An exposed β-strand edge poses a double chemical problem: its backbone needs hydrogen-bond partners, while its side chains, here a mix of small hydroxyls and nonpolar groups, need a cover that suits both. The target, 8-oxo-dGTP diphosphatase, presents such an edge to an 83-residue minibinder. All complexes described here are models, and every binding outcome is a prediction drawn from them, not a measurement.

Target sequence: MPYTPILATLGYVLSPDGRSVLLIHRNARPDDPALGKYNGLGGKLEPHEDVAAGMRRELREEAGIEATRLILRGTISWPGFGKRGEDWFGFVFLIPEWTGTPLARNREGVLEWVALERVLRMELPMWPGDRHFLPLVFDDDPRPFHGVMPYSNGQPVSWSFTR

Starting binder: MDEIESRQFRRLDRRELREAARLLQEAADSDDPFEPDADGGLEYVSFRVGNHVFVFFIPATATPRERRAFLRRLRRLVLRRLR

In silico complex, binder last:
């Protein structure tokens, strides 16, 4: 059987001084599988767009900003990540430059600038596996990473990557 | 399950598999091979073989005996691929 995951973008927007990350605190919808968690911005790809176009669309929709620089930092296969055990595959971006004024909130929750140091120390509620790939998003290595992070029952089973 | 973890090792060549088995044995013989995962009630062990980095998770409530057994199980999965 072919691997047919849900394709998604995941983006991390830097503040102008590079010391904070724009995250969504997902607190608006009671049925959200990520309720209460902080997450990067993004969403599912549509069939008519490439991954960069999808990332830009999600940033406009979720945050009201236009990315002027997108860096694809890597890809992650997330078998079993979904609420019903659905497989996900993500394209992970860093957004160091953008224009506009970020929205204060959207349909999914409240947008917050969070100090990068706190994000990397996981000093907020996030998906448990995020701590293992987040350093790769923000480090100085120009090479993209490619990883696999299976989940089971809301917990990561393992993480592996190459770079 | 074993199937999920075993799939992580299929990218390794034979030399890399031998190295992974050695690193897992060393971790199993160590007093404190796991690191706390700040959120989610987990701990993890990590190691690098060639260009591959591996991280495996166990509940933070696991006993020392369970931690050693987990590492030995991972090593058995690696060794099965050498056969």
């Amino acid at each position: 059987m072919p691997y047919t995951p849900i394709l998604a973008t995941l983006g991390y927007v830097l503040s102008p001084d590079g010391r904070s990350v724009l995250l969504i605190h997902r607190n608006a919808r009671p049925d959200d599988p990520a309720l209460g968690k902080y997450n990067g911005l993004g969403g599912k790809l549509e069939p008519h767009e490439d991954v960069a176009a999808g990332m830009r669309r999600e940033l406009r929709e979720e945050a009201g900003i236009e990315a002027t620089r997108l860096i694809l930092r890597g890809t992650i296969s997330w078998p079993g990540f979904g609420k019903r055990g659905e497989d996900w595959f993500g394209f992970v971006f860093l957004i160091p430059e953008w224009t506009g004024t970020p929205l204060a909130r959207n349909r999914e929750g409240v947008l917050e600038w969070v100090a990068l140091e706190r994000v990397l120390r996981m000093e907020l509620p996030m998906w448990p596996g995020d701590r293992h790939f987040l350093p790769l998003v923000f480090d100085d290595d120009p090479r993209p990473f490619h990883g696999v992070m299976p989940y089971s029952n809301g917990q990561p089973v393992s993480w592996s990557f190459t770079r | 399950m074993d199937e999920i973890e075993s799939r992580q090792f299929r990218r390794l060549d034979r030399r890399e598999l031998r190295e992974a088995a050695r690193l897992l044995q060393e971790a199993a013989d160590s007093d404190d091979p796991f690191e706390p995962d700040a959120d989610g009630g987990l701990e993890y062990v990590s190691f690098r073989v060639g260009n591959h980095v591996f991280v495996f998770f166990i509940p933070a409530t696991a006993t020392p005996r369970e931690r050693r057994a987990f590492l030995r199980r991972l090593r058995r999965l690696v060794l099965r691929r050498l056969r």

At the start, V53, V55 and F57 in the binder's second strand pair through their backbones with target F161, W159 and V157. The binder's first helix lies against the same stretch, and its loop residue D37 forms a salt bridge with target R131 and a hydrogen bond with H132.

The first mutant is Q8H, in the first helix, where the glutamine lies against target S158 and hydrogen-bonds to it and to S160. The change is computed to be favorable and becomes the running best. Histidine keeps those bonds and also meets target V148 and W159. Its flat, polar ring probably helps by covering nonpolar surface while still satisfying the serines.

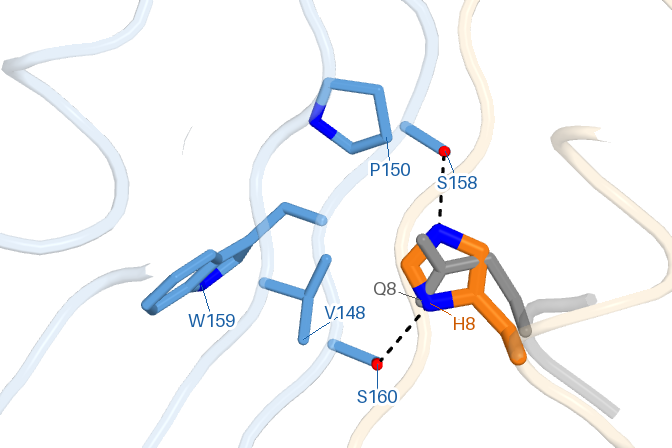
Q8H with target V148, P150 and S158 to S160; the old side chain is gray, the new one orange and the target residues blue. Each close-up shows one of several predicted models, with close polar atoms joined by dashes; the text counts only contacts that most of the models share.

E35D shortens a binder loop residue that has no lasting contact with the target. This is computed to be strongly unfavorable, so glutamate stays. The aspartate makes no lasting contact either, but binder D37 loses its hydrogen bond to target H132, which may reflect a shift in the loop.

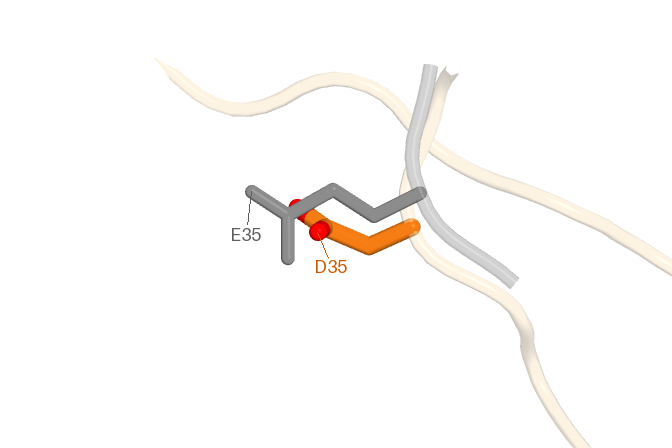
E35D, with no target residue near enough to be drawn.

In the binder's first strand, L42F replaces a leucine that rests against target Q155 and P156. The mutant is computed to be unfavorable and is dropped. Phenylalanine only grazes Q155. Binder I4 and D39 lose touch with target V157 and P128, respectively, and binder F57 loses its backbone bond to V157. The larger ring seems to fit poorly enough to disturb the strand pairing.

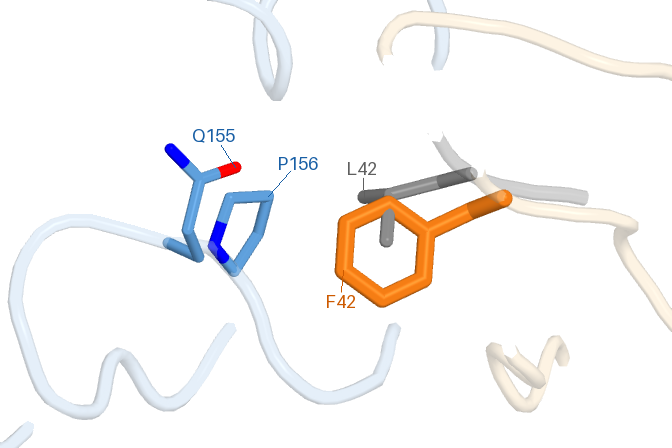
L42F beside target Q155 and P156.

E5L removes a charge from the first helix, where the glutamate just brushes target V157. Computed to be favorable, it joins Q8H in the running best. Leucine touches target V157 and S158 only lightly, and binder I4 loses its contact with V157. These contacts do not explain the gain, though leucine's preference for helices may contribute.

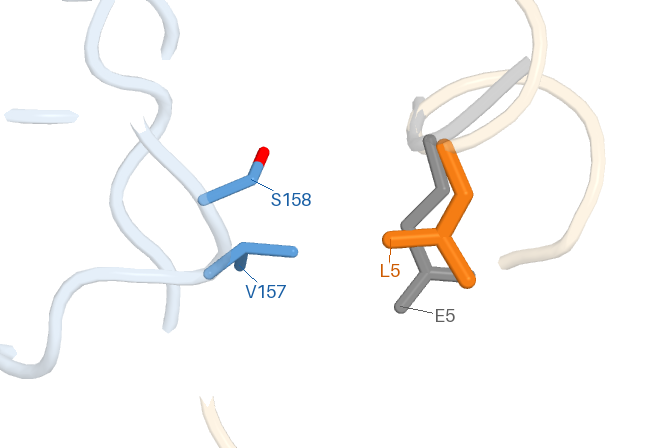
E5L near target V157 and S158.

H8R exchanges the histidine that contacts target V148, S158, W159 and S160 and hydrogen-bonds to the serines. Arginine is computed to be unfavorable, and histidine remains. The new side chain reaches V148 and S158 but gives up the hydrogen bonds and the contacts with W159 and S160. It is probably too long to place its polar end on the hydroxyls.

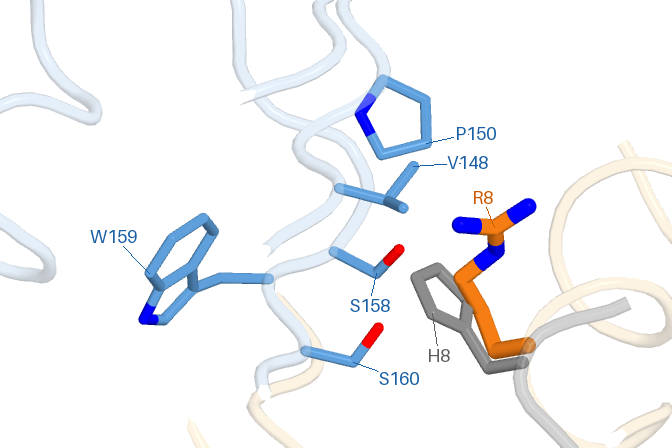
H8R with target V148, P150 and S158 to S160.

Y44L alters a first-strand tyrosine that leans on target H132 and, in the running best, hydrogen-bonds to R131. The change is computed to be unfavorable by a wide margin and is set aside. Leucine still touches H132 but cannot make the bond to R131. Binder D37 also loses its bond to H132, and binder L42 its contact with target Q155, suggesting that the aromatic ring helps organize this whole patch.

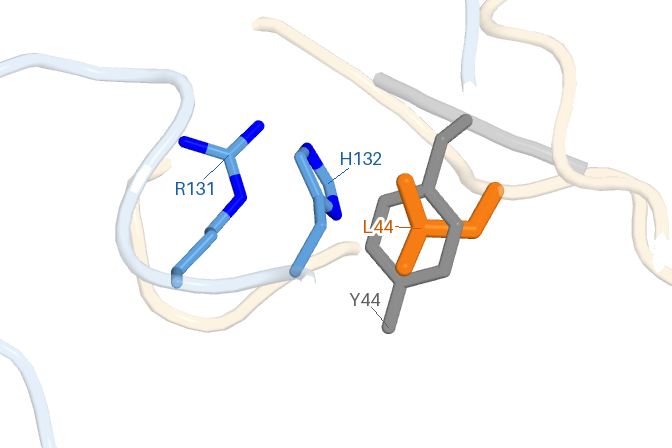
Y44L beside target R131 and H132.

H8E puts an acid in place of the ring that bonds to the target serines and covers V148 and W159. The result is computed to be unfavorable, leaving the running best unchanged. Glutamate keeps the serine bonds but loses V148 and W159, much like the original glutamine. Elsewhere, binder I4 and L5 settle against target V157 and binder R11 bonds to S160, while binder Y44 loses its bond to R131 and binder N51 its contact with target T162. Hydrogen bonding alone appears unable to match the ring.

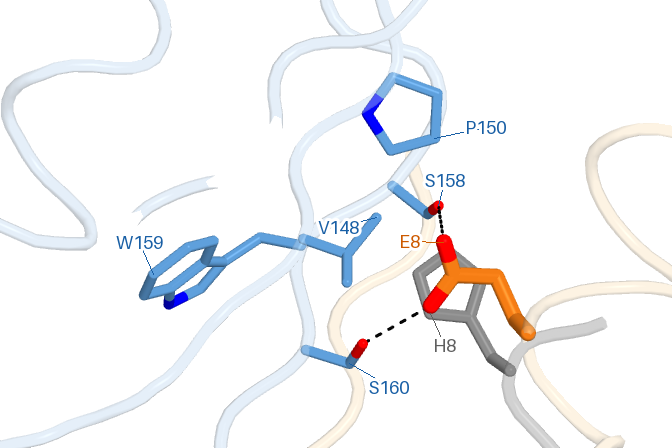
H8E with target V148, P150 and S158 to S160.

R11K swaps one positive residue for another in the first helix, where the arginine has no persistent target contact in the running best. This mutant is computed to be favorable and is carried forward with Q8H and E5L. Lysine hydrogen-bonds to target S160. Binder N51 trades its contact with target T162 for a backbone bond to R163, and binder H52 gains a bond to T162, although binder Y44 loses its bond to R131. The shorter side chain may reach the serine more readily and let the strand pairing extend.

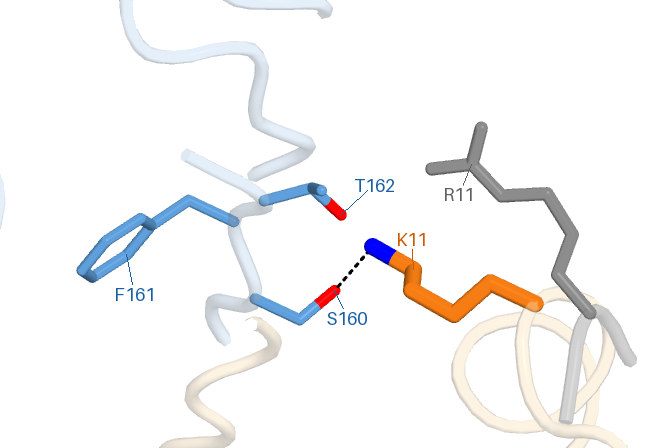
R11K near target S160, F161 and T162.

D39L replaces a binder loop aspartate that skims target P128. The change is computed to be about neutral and is not kept. Leucine makes fuller contact with P128 and also meets target M122. Any gain from burying it may be offset by losing a residue well suited to a loop.

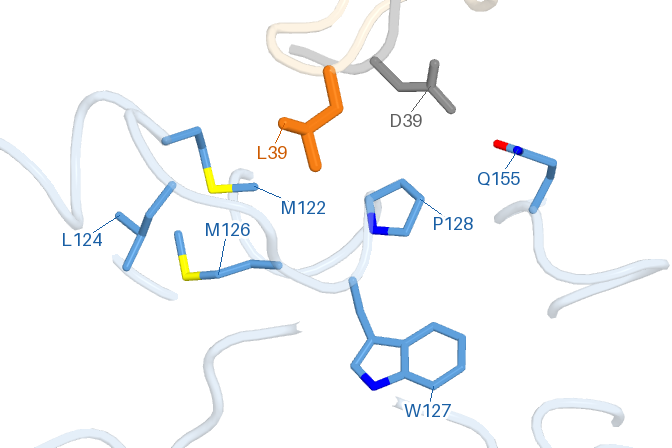
D39L with target M122, L124, M126, W127, P128 and Q155.

F54K introduces a charge in the second strand, where phenylalanine lies over target S160. It is computed to be highly unfavorable, and phenylalanine is retained. The lysine touches and hydrogen-bonds to S160, but binder H8 and K11 lose their own bonds to that serine, and H8 parts from target W159. The new amine probably competes for the hydroxyl and repels K11, while the support of the aromatic ring is gone.

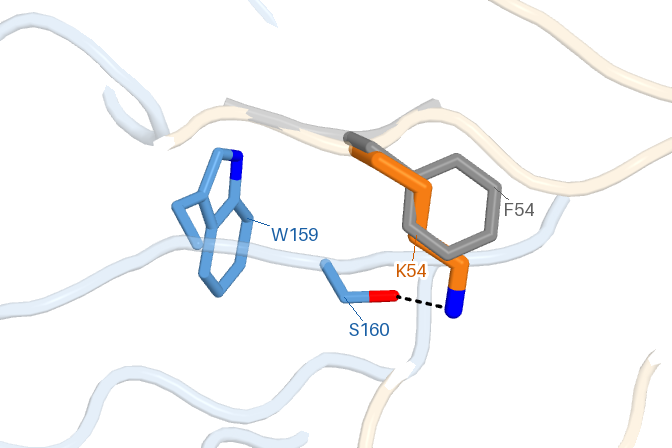
F54K beside target W159 and S160.

K11L takes away the binder amine that hydrogen-bonds to target S160. Leucine here is computed to be unfavorable, so lysine stays. The leucine finds no stable partner on the target, and the bonds from binder N51 to target R163 and from binder H52 to T162 disappear. Those bonds arrived with lysine, which supports the idea that it steadies this end of the interface.

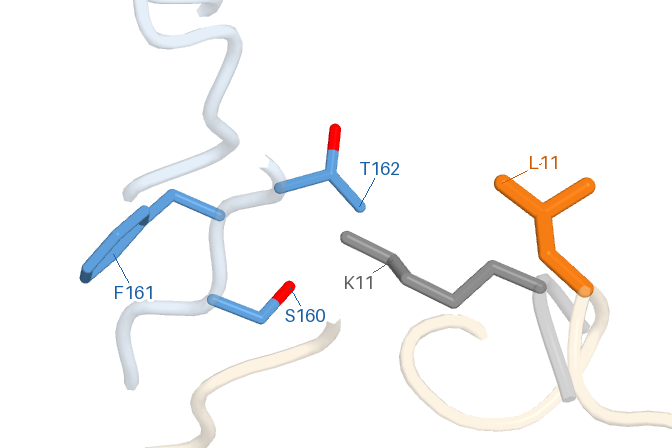
K11L near target S160, F161 and T162.

I4V trims a first-helix residue that sits against target P150. The effect is computed to be roughly neutral, and the running best keeps isoleucine. Valine still reaches P150, so the extra carbon seems to add little.

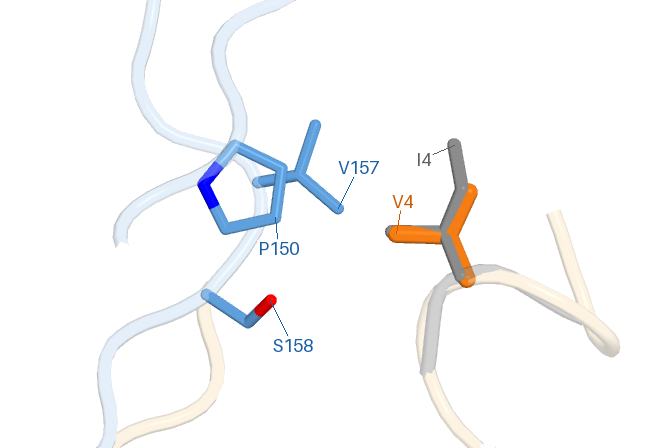
I4V with target P150, V157 and S158.

H8F substitutes a nonpolar ring for the histidine that spans target V148 and W159 and bonds to S158 and S160. The mutant is computed to be strongly unfavorable and is discarded. Phenylalanine touches the same residues, plus target P150, but forms no hydrogen bonds. The bonds from binder N51 and H52 to target R163 and T162 are lost too. Covering the serine hydroxyls without offering them a partner is the likely cost.

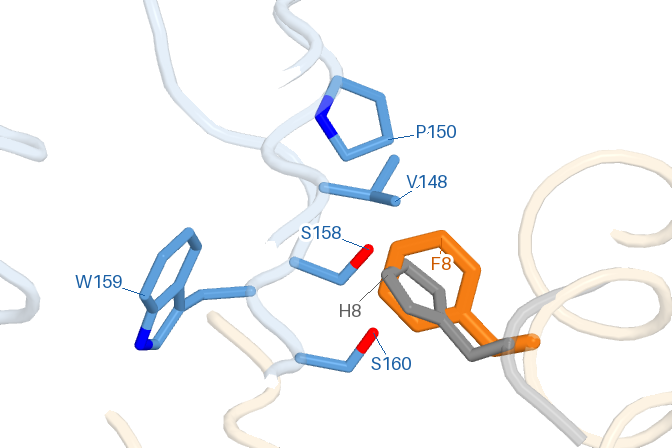
H8F with target V148, P150 and S158 to S160.

N51D adds a negative charge at a binder loop residue whose backbone bonds to that of target R163. It is computed to make little difference and is not adopted. Aspartate keeps the backbone bond but gains no salt bridge to the arginine, which may be why the charge brings nothing.

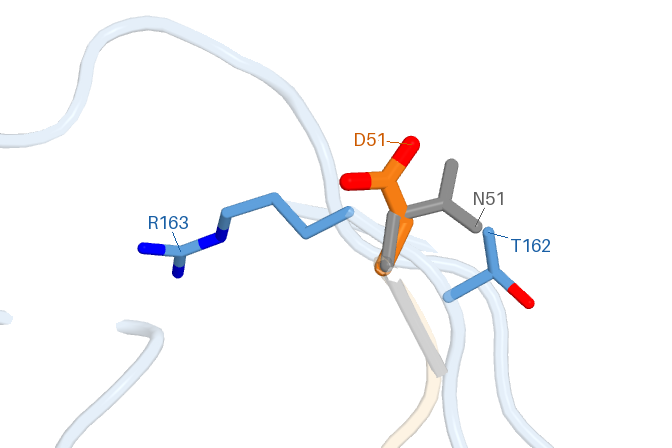
N51D beside target T162 and R163.

N51H places a ring at the same position, where asparagine holds target R163 through the main chain. This change is computed to be essentially neutral, and asparagine stays. The backbone bond again persists, presumably because it depends little on the side chain.

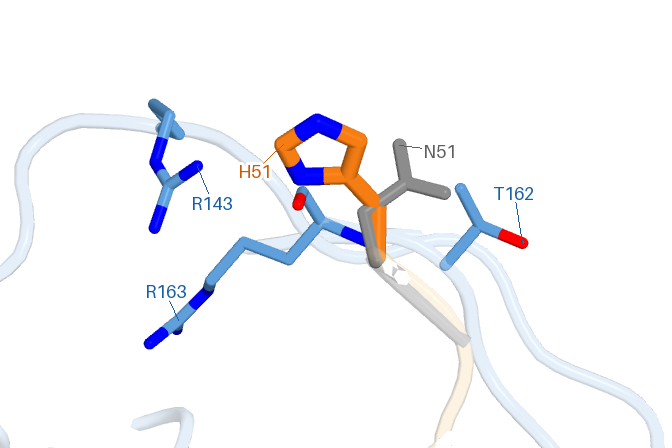
N51H with target R143, T162 and R163.

The best design overall carries E5L, Q8H and R11K. Its binding is computed to be far more favorable than that of the start, and its interface is predicted with confidence.

Final binder: MDEILSRHFRKLDRRELREAARLLQEAADSDDPFEPDADGGLEYVSFRVGNHVFVFFIPATATPRERRAFLRRLRRLVLRRLR

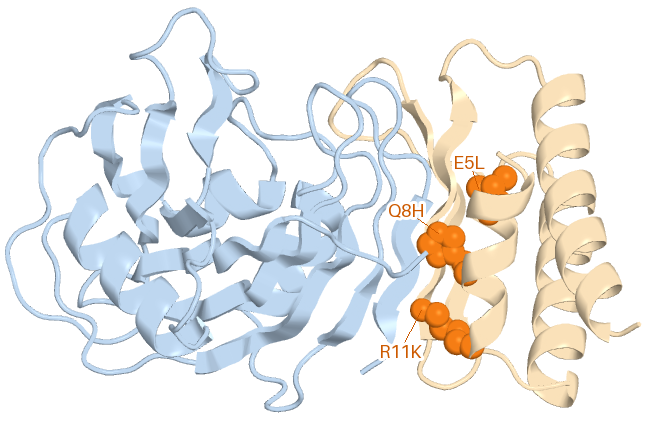
The whole final complex, with the target pale blue, the binder pale orange and the side chains that differ from the start as orange spheres.

For this target, the predictions favor a binder that pairs with the exposed strand through V53, V55 and F57, extended by the backbone of position 51. Over target S158 and S160, they favor a side chain that both covers surface and hydrogen-bonds: histidine at binder position 8, supported by lysine at 11 and phenylalanine at 54. Near target R131 and H132, they favor keeping binder Y44 and the loop that carries E35 and D37. Leucine is preferred to phenylalanine at binder position 42 and, for less clear reasons, to glutamate at 5. Positions 4, 39 and 51 tolerate the changes tried without benefiting.

The models argue against a purely nonpolar ring or a charged side chain at binder position 8, leucine at 11 or 44, a competing amine at 54, and a shorter acid at 35. Added nonpolar contact is not enough by itself, and the designs predicted to bind best cover the target's serines while keeping them hydrogen-bonded.